The target is the DNA starvation/stationary phase protection protein Dps from Chloroflexota: MAKKNTVLHEEQQAKLIELLNRRLADVIDLQLQSRQAYWNVEGPHFMALRELFDKVAQGVEEYANLIAGRIVQLGGKAEGTVQTVAMRSSLDRYWLSTAEGNGHIDALSTTLTDFGRHAHYASAQASELNDADSAAILTEIGRGIDKWLWLVSTNQQSGS

The starting design is a 64-residue minibinder: MSEESEDLKKGLDEIIDEMIDAAEEFIKNGGDSEEYQKFMEESQKRLQELDEELAEEEKKEEEQ

Structure prediction before any mutation:
Amino acid sequence: MAKKNTVLHEEQQAKLIELLNRRLADVIDLQLQSRQAYWNVEGPHFMALRELFDKVAQGVEEYANLIAGRIVQLGGKAEGTVQTVAMRSSLDRYWLSTAEGNGHIDALSTTLTDFGRHAHYASAQASELNDADSAAILTEIGRGIDKWLWLVSTNQQSGS
Amino acid sequence: MSEESEDLKKGLDEIIDEMIDAAEEFIKNGGDSEEYQKFMEESQKRLQELDEELAEEEKKEEEQ
């Protein structure tokens, strides 16, 4: 009985750790894409957009810490170096050739939308694995991403 | 950087923080609130005005 429960618990924790490490790679990639938008933004609203993108990058970094912290609580190892992120991330490539002012807004909006979808889906997966704490963290992150998406996308609404 | 430019950048950061707080309330309320949209539109106008003032201030500093 106890031996059987221990094996089942370890399999569920391994799945949770893998799920969370996939989202960790995604969120680190998102942080880097947010910094790329920050470095390259141009146009008449340059300083305001730069400040907003800096706030996005900082917020996303905190989500990485939440995910990594949960991985460690589950007995796993958080894996967030550039080689691992490049191999695991499910986010699309950020194409500088298509981005200027509003193009950076569009690029970051797309990436925020994609990651938000992954975070909400991962919350459902954690719930199916009976990990309410991981599901709550992922839902909180998804709500935070919705906030950043709202802020970023409203900067496309000018005049008329 | 002049003291005027620093004050303008502080103002920019403060408006961005206000927009972040409003967006958080907007998401919590599940909403498509016209009130939040008006606030965001007005905040963008304030940001544009500060951006323009900052650009002019930095231009003066370069000419000196």

The site is mostly helical. One stretch of the target runs from the loop residue H45 through M47, A48, E51 and L52 to K55; another carries R143, K147, W150, L151, T154 and N155. Together they offer hydrophobic surface bordered by charges, and the binder lays two helices against it. All structures and binding effects described here, however plausible, are computed rather than measured. Each step modifies the current lead, the best design so far, and is compared with it. Substitutions always refer to binder residues.

Step 1 combines M40L and D51Q. In the starting design, M40 rests on the target's W150 and L151, while D51 touches H45 and M47 and hydrogen-bonds to the backbone of M47 and A48. The variant is annotated as lowering predicted affinity, and it has no reliable bound structure. Aspartate is well suited to accepting hydrogen bonds from backbone amides, so losing it may be costly, but this step cannot separate the two substitutions.

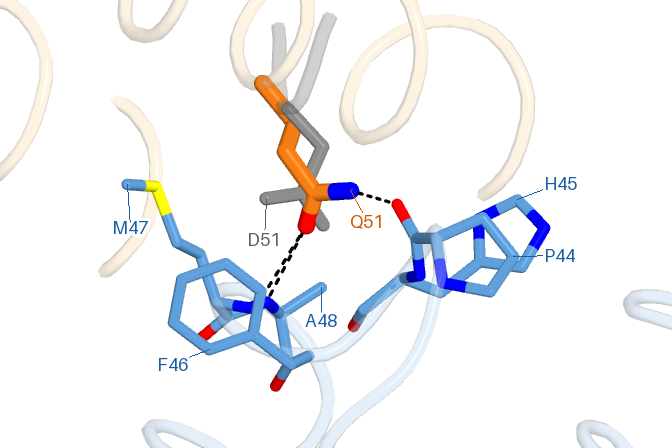
D51Q near target residues P44 to A48, with the old side chain in gray, the new one in orange and the target's residues in blue. Each close-up shows one of several predicted models, with close polar atoms joined by dashes; the text counts only contacts that most of the models share.

Step 2 tries E24Y, replacing a glutamate that only grazes the target's K147. In our computational screen, E24Y is predicted to weaken binding greatly. The binder can no longer be placed with confidence. Such a light contact explains little, though a bulky aromatic ring may fit poorly at this charged edge.

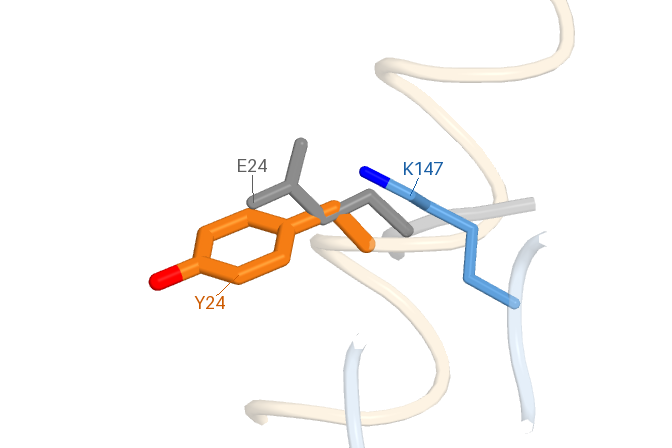
E24Y beside the target's K147.

Step 3 makes I16A, M19L, E24R and I27V. I16 lies against the target's E51 and L52, and I27 against D146 and K147; M19 and E24 merely brush L151 and K147, respectively. This variant is one to drop, with far worse predicted binding. No dependable complex emerges. Trimming both isoleucines probably removes useful packing, although no single substitution can be blamed.

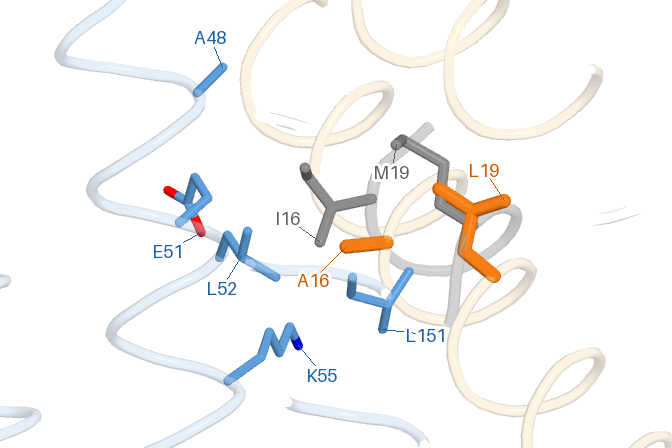
I16A and M19L with target residues A48, E51, L52, K55 and L151.

Step 4 pairs I20F with E24M. I20 nestles among the target's K55, K147, W148 and L151, with E24 at the fringe by K147. The model expects binding to fall sharply, and the binder's position becomes uncertain. A rigid phenyl ring may be too large for the space isoleucine fills, though E24M could contribute.

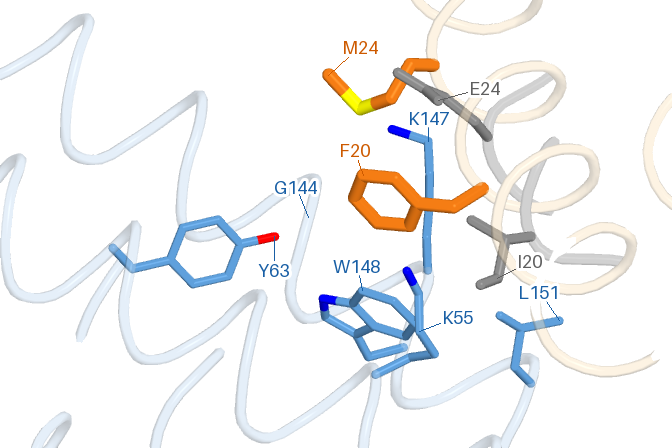
I20F and E24M with target residues including K55, K147, W148 and L151.

Step 5 tests L47F, where the binder's leucine meets the target's A48. Here the prediction is much weaker binding, without a trustworthy bound arrangement. Alanine's small side chain lets a helix approach closely, and the larger phenylalanine plausibly obstructs that approach.

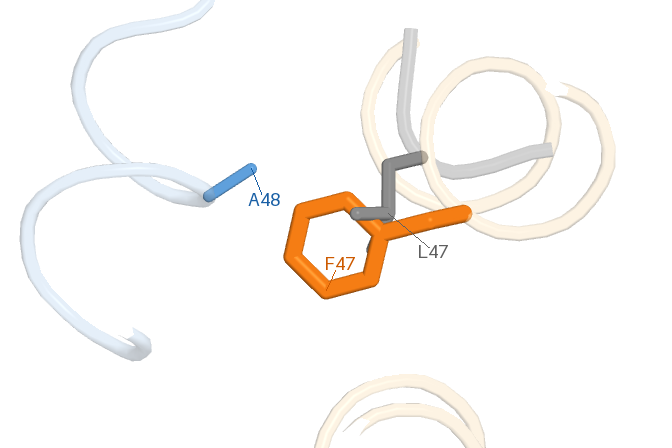
L47F opposite the target's A48.

Step 6 introduces Q44M and Q48Y on the second helix. Q44 skims the target's T154, N155 and Q157, and Q48 leans on H45. The variant is annotated as enhancing predicted affinity and becomes the current lead. M44 settles against T154 and N155, while Y48 keeps the H45 contact and hydrogen-bonds to N155. Elsewhere, binder D51 gains contact with A48 and binder K9 leaves M47. Tyrosine's ring and hydroxyl let it link the two target stretches, a likely benefit, but the credit belongs to the pair.

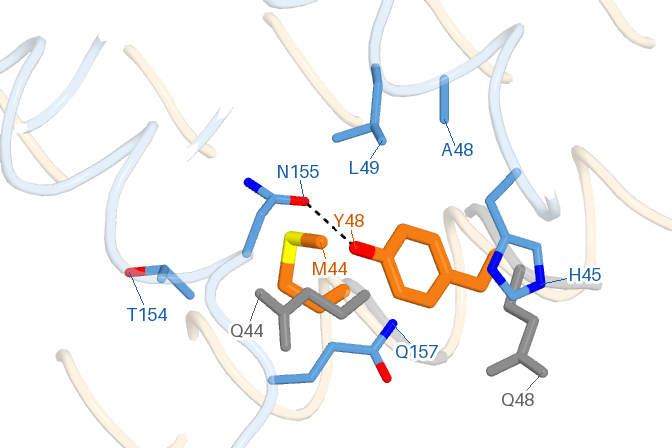
Q44M and Q48Y with target residues including H45, T154, N155 and Q157.

Step 7 applies I16V, M40L, Y48R and D51E. The old residues cover the target's E51 and L52 (I16), W150 and L151 (M40), H45 and N155 (Y48), and H45, M47 and A48 (D51). The screen predicts a large loss of binding. V16 no longer reaches L52, L40 trades L151 for T154, and R48 lacks the hydrogen bond to N155. E51 of the binder still bonds to the target backbone, so the damage may come from these scattered losses.

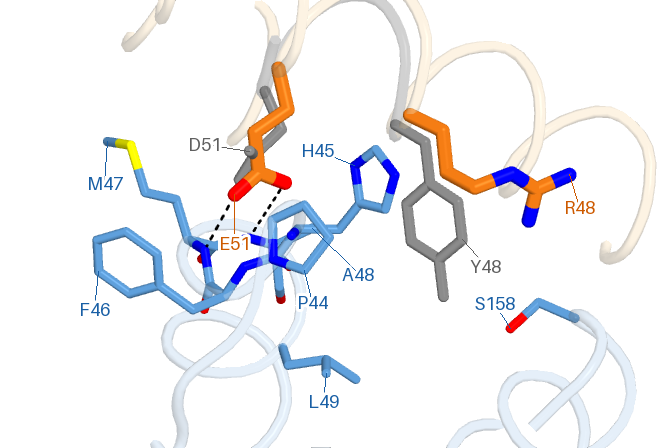
D51E and Y48R with target residues including H45, F46, M47 and A48.

Step 8 makes I16L, A22E, D51G and E52P. I16 contacts the target's E51 and L52, A22 is just within reach of W150, D51 holds the backbone of M47 and A48, and binder E52 hydrogen-bonds to H45. This is another to drop, as modelled binding is far worse. L16 adds contact with K55, but G51 and P52 lose their predecessors' hydrogen bonds. Glycine and proline also tend to destabilize helices, which probably compounds the loss.

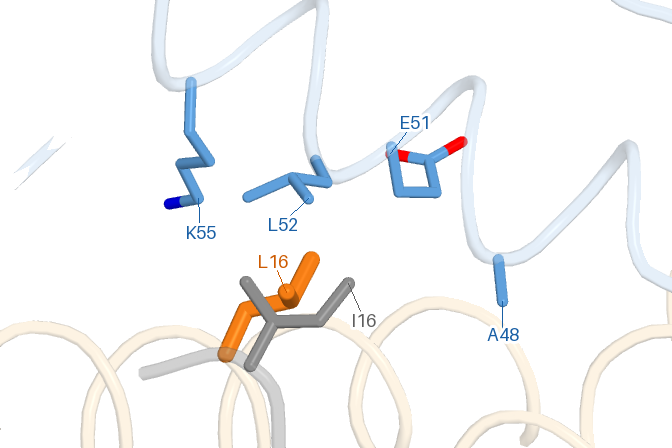
I16L with target residues A48, E51, L52 and K55.

Step 9 combines M19I and L54V, whose original side chains rest on the target's L151 and M47, respectively. The model expects a steep fall in binding. V54 still meets M47, but I19 scarcely reaches L151; binder I27 also loses R143, and M44 loses N155. Both replacements branch close to the backbone, which may cost reach and helix stability.

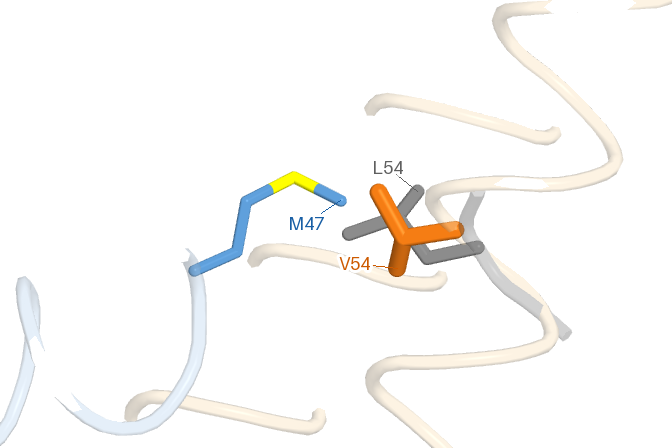
L54V beside the target's M47.

Step 10 tries A23V, enlarging an alanine tucked against the target's K147, W150 and L151. The upshot is weaker predicted binding. V23 loses W150, and binder M40 loses both W150 and L151. The extra methyl groups seem to wedge the surfaces apart, showing how a larger hydrophobic residue can reduce packing.

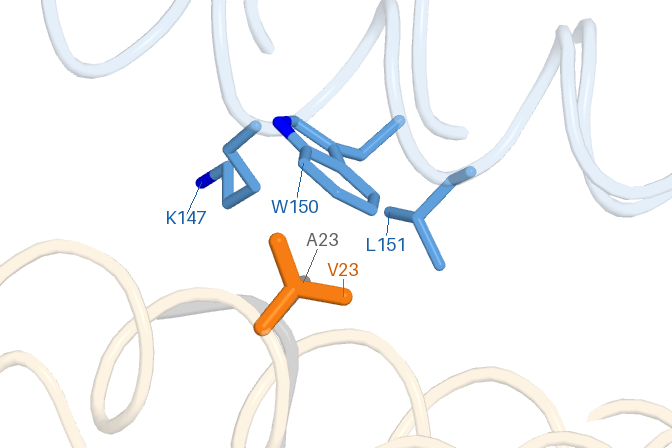
A23V with target residues K147, W150 and L151.

Step 11 pairs D13E with E58P. D13 forms a salt bridge with the target's K55 while lying near the like-charged E51; E58 only grazes M47. The variant is annotated as lowering predicted affinity. E13 loses the salt bridge yet stays near E51, and P58 makes no lasting contact. Keeping the repulsion without the attraction is a likely cost, as is proline in a helix.

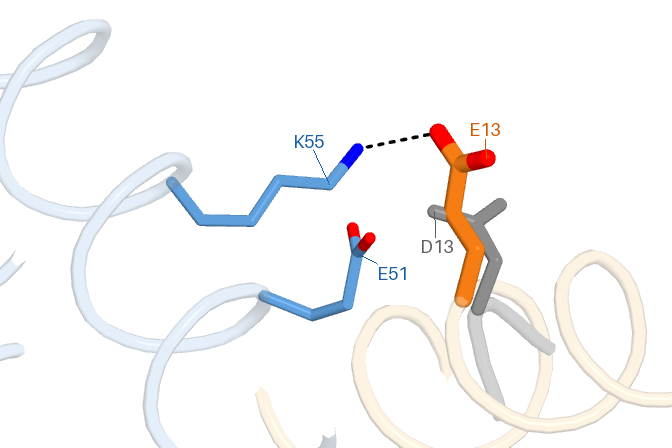
D13E with the target's E51 and K55.

Step 12 introduces I20K and F26K. I20 occupies the patch formed by the target's K55, K147, W148 and L151, and F26 lies against W150. Our screen predicts much weaker binding and gives no convincing complex. Two hydrophobic contacts are exchanged for positive charges, one of them near two target lysines, which probably disfavors burial.

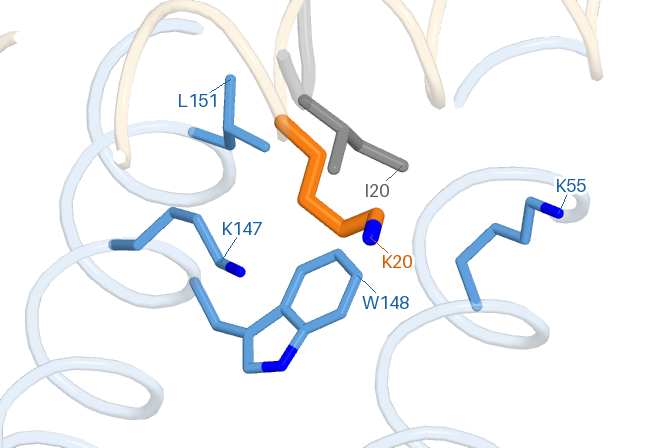
I20K with target residues K55, K147, W148 and L151.

Step 13 tests I27W. In the current lead, I27 touches the target's R143, D146 and K147. This one goes, with far poorer predicted binding. W27 retains only K147, while binder I20 and A23 lose L151 and F26 loses W150. The large indole appears to lift this part of the first helix off the target.

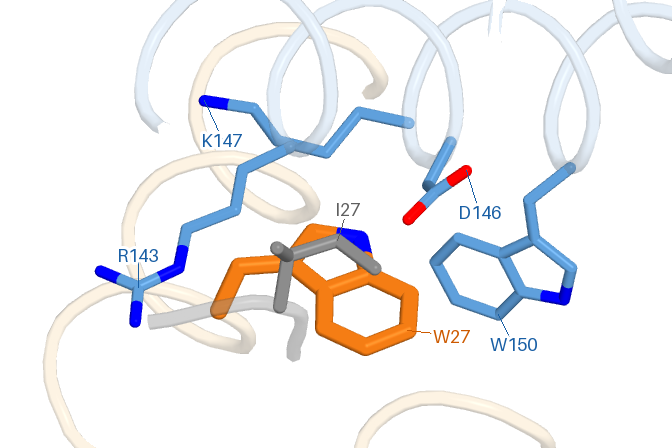
I27W with target residues R143, D146, K147 and W150.

Step 14 makes E24K and K28D. E24 brushes the target's K147, and K28 has no lasting partner. The model expects binding to hold about level, so the current lead stays. K24 still brushes K147, and D28 forms a salt bridge with R143. An exposed salt bridge may be worth little, or its benefit may be offset by putting a lysine beside K147.

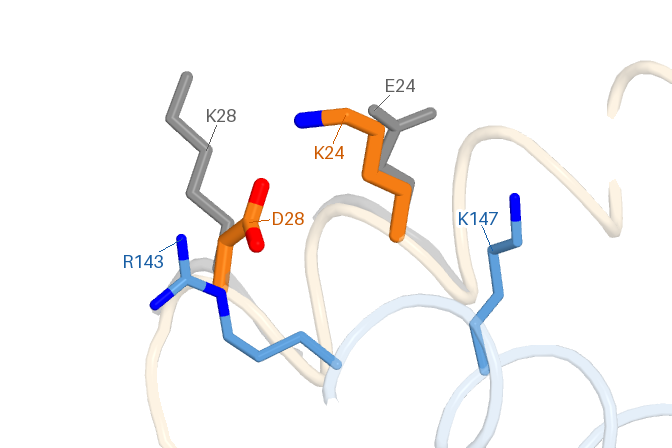
K28D and E24K with the target's R143 and K147.

Step 15 tries S33R, at a second-helix position with no steady target contact. Here the prediction is tighter binding, and the variant becomes the current lead. R33 makes only light contact with the target's W150. Elsewhere, binder E24 gains a salt bridge with K147 and L12 reaches E51, while A23 loses L151. The arginine's own contact hardly explains the gain, which may come from a small resettling of the interface.

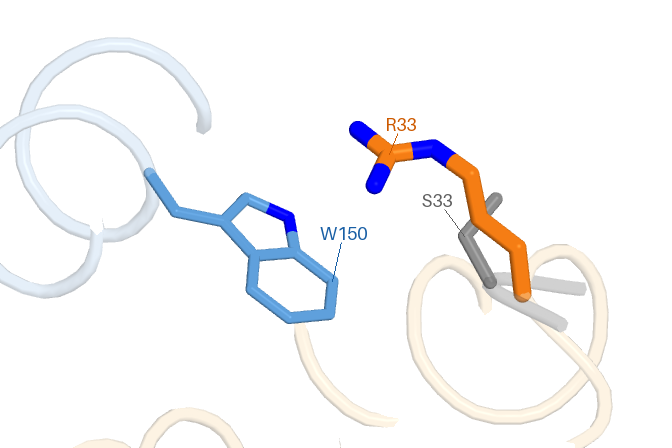
S33R near the target's W150.

Step 16 combines D17K, D21A, M40L and M44N. D17 forms a salt bridge with the target's K55, D21 has no steady partner, M40 covers W150 and L151, and M44 meets T154 and N155. The variant is annotated as enhancing predicted affinity and takes over as the current lead. K17 lies against K55 without the salt bridge, A21 stays clear of the target, L40 keeps both hydrophobic partners, and N44 keeps T154 while hydrogen-bonding to N155. Binder A23 regains L151 but loses K147. The new hydrogen bond may help, though no substitution is isolated. M40L also appeared in steps 1 and 7, a reminder that a losing combination can contain a tolerable change.

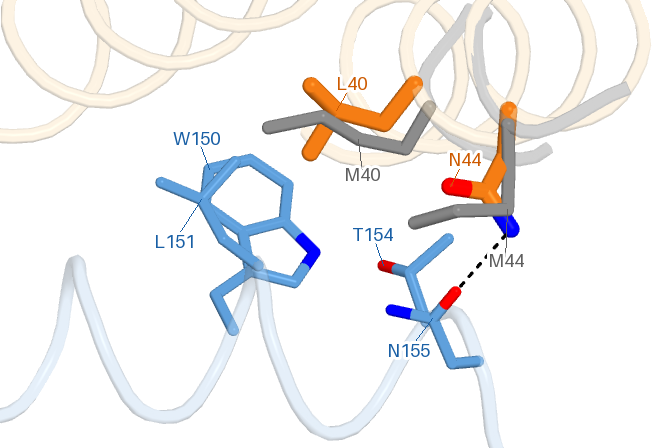
M40L and M44N with target residues W150, L151, T154 and N155.

Step 17 pairs E41L with D51Q. E41 skims the target's T154, while D51 contacts H45 and bonds to the backbone of M47 and A48. The screen predicts a large drop in binding. L41 makes fuller contact with T154, but Q51 gives up those backbone bonds for one to P44. Every variant replacing D51 has fared worse, suggesting that its short, charged side chain suits this spot, although it has never been changed alone.

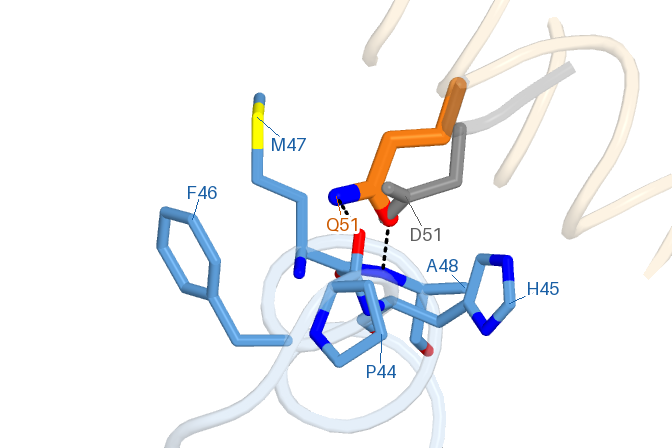
D51Q with target residues P44 to A48.

Step 18 makes E24P and L40F. E24 now has a salt bridge with the target's K147, and L40 sits on W150 and L151. The variant is discarded, with far worse predicted binding and no reliable bound structure. Proline removes the charge and probably distorts the first helix, while phenylalanine may crowd W150; either could be responsible.

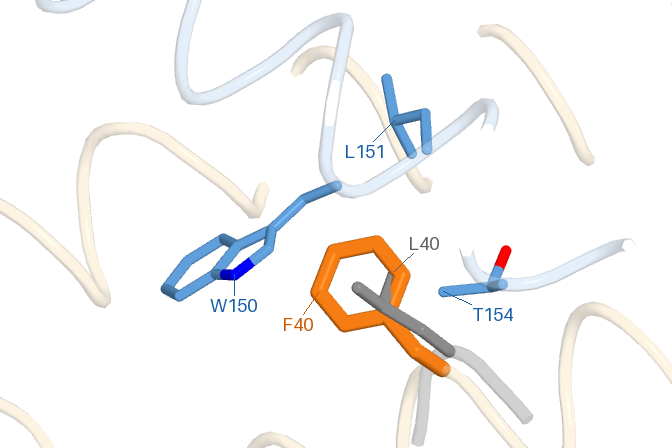
L40F with target residues W150, L151 and T154.

Step 19 applies L12T, I20N, L40F and E41A. L12 touches the target's M47 and E51, I20 touches K55, W148 and L151, L40 covers W150 and L151, and E41 grazes T154. The model expects binding to fall a long way. The binder shifts on the target: T12 and A41 have no steady contacts, N20 keeps only K55, F40 moves from W150 toward N155, and D13 loses its salt bridge. Making two hydrophobic positions polar probably loosens the first helix's hold.

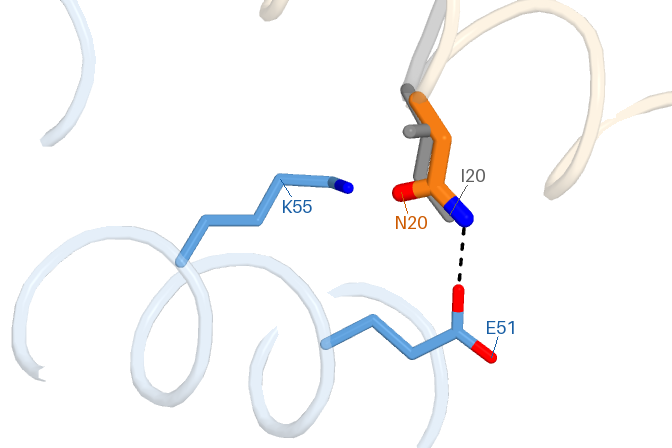
I20N with the target's E51 and K55, the old binder laid onto the new pose.

The best design overall comes from step 16 and carries D17K, D21A, S33R, M40L, Q44N and Q48Y relative to the start. Its interface is modelled with confidence, and its predicted binding is far better than the starting design's.

Its sequence is: MSEESEDLKKGLDEIIKEMIAAAEEFIKNGGDREEYQKFLEESNKRLYELDEELAEEEKKEEEQ

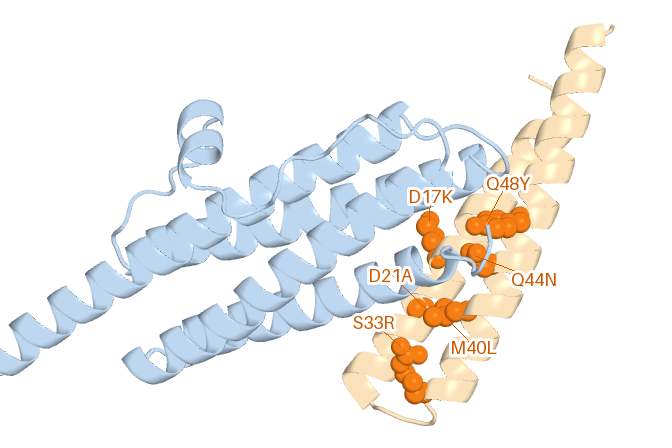
The whole final complex, with the target in pale blue, the binder in pale orange and side chains that differ from the start as orange spheres.

For this target, the predictions favor a closely fitted hydrophobic face. On the binder's first helix, that means aliphatic L12 and I16 by the target's M47, E51 and L52, M19 and I20 around L151, a small A23 and aromatic F26 at W150, and a medium-sized I27 by R143 and K147. On the second helix, leucine or methionine at 40 covers W150 and L151, and leucines at 47 and 54 meet A48 and M47. Single substitutions give the clearest evidence here: more bulk at 23, 27 or 47, or tyrosine at 24, weakens predicted binding.

Around that face, the predictions favor well-placed polar groups: binder D51 at the backbone of the target's M47 and A48, Y48 and E52 at H45, N44 and Y48 at N155, D13 at K55, and E24 at K147. Arginine at 33, near W150, is also favored. The combined substitutions argue, less directly, against polar or charged residues at hydrophobic positions, shortened packing side chains, and proline or glycine within the helices. An added salt bridge need not improve predicted binding, so judge each substitution by what happens across the whole interface.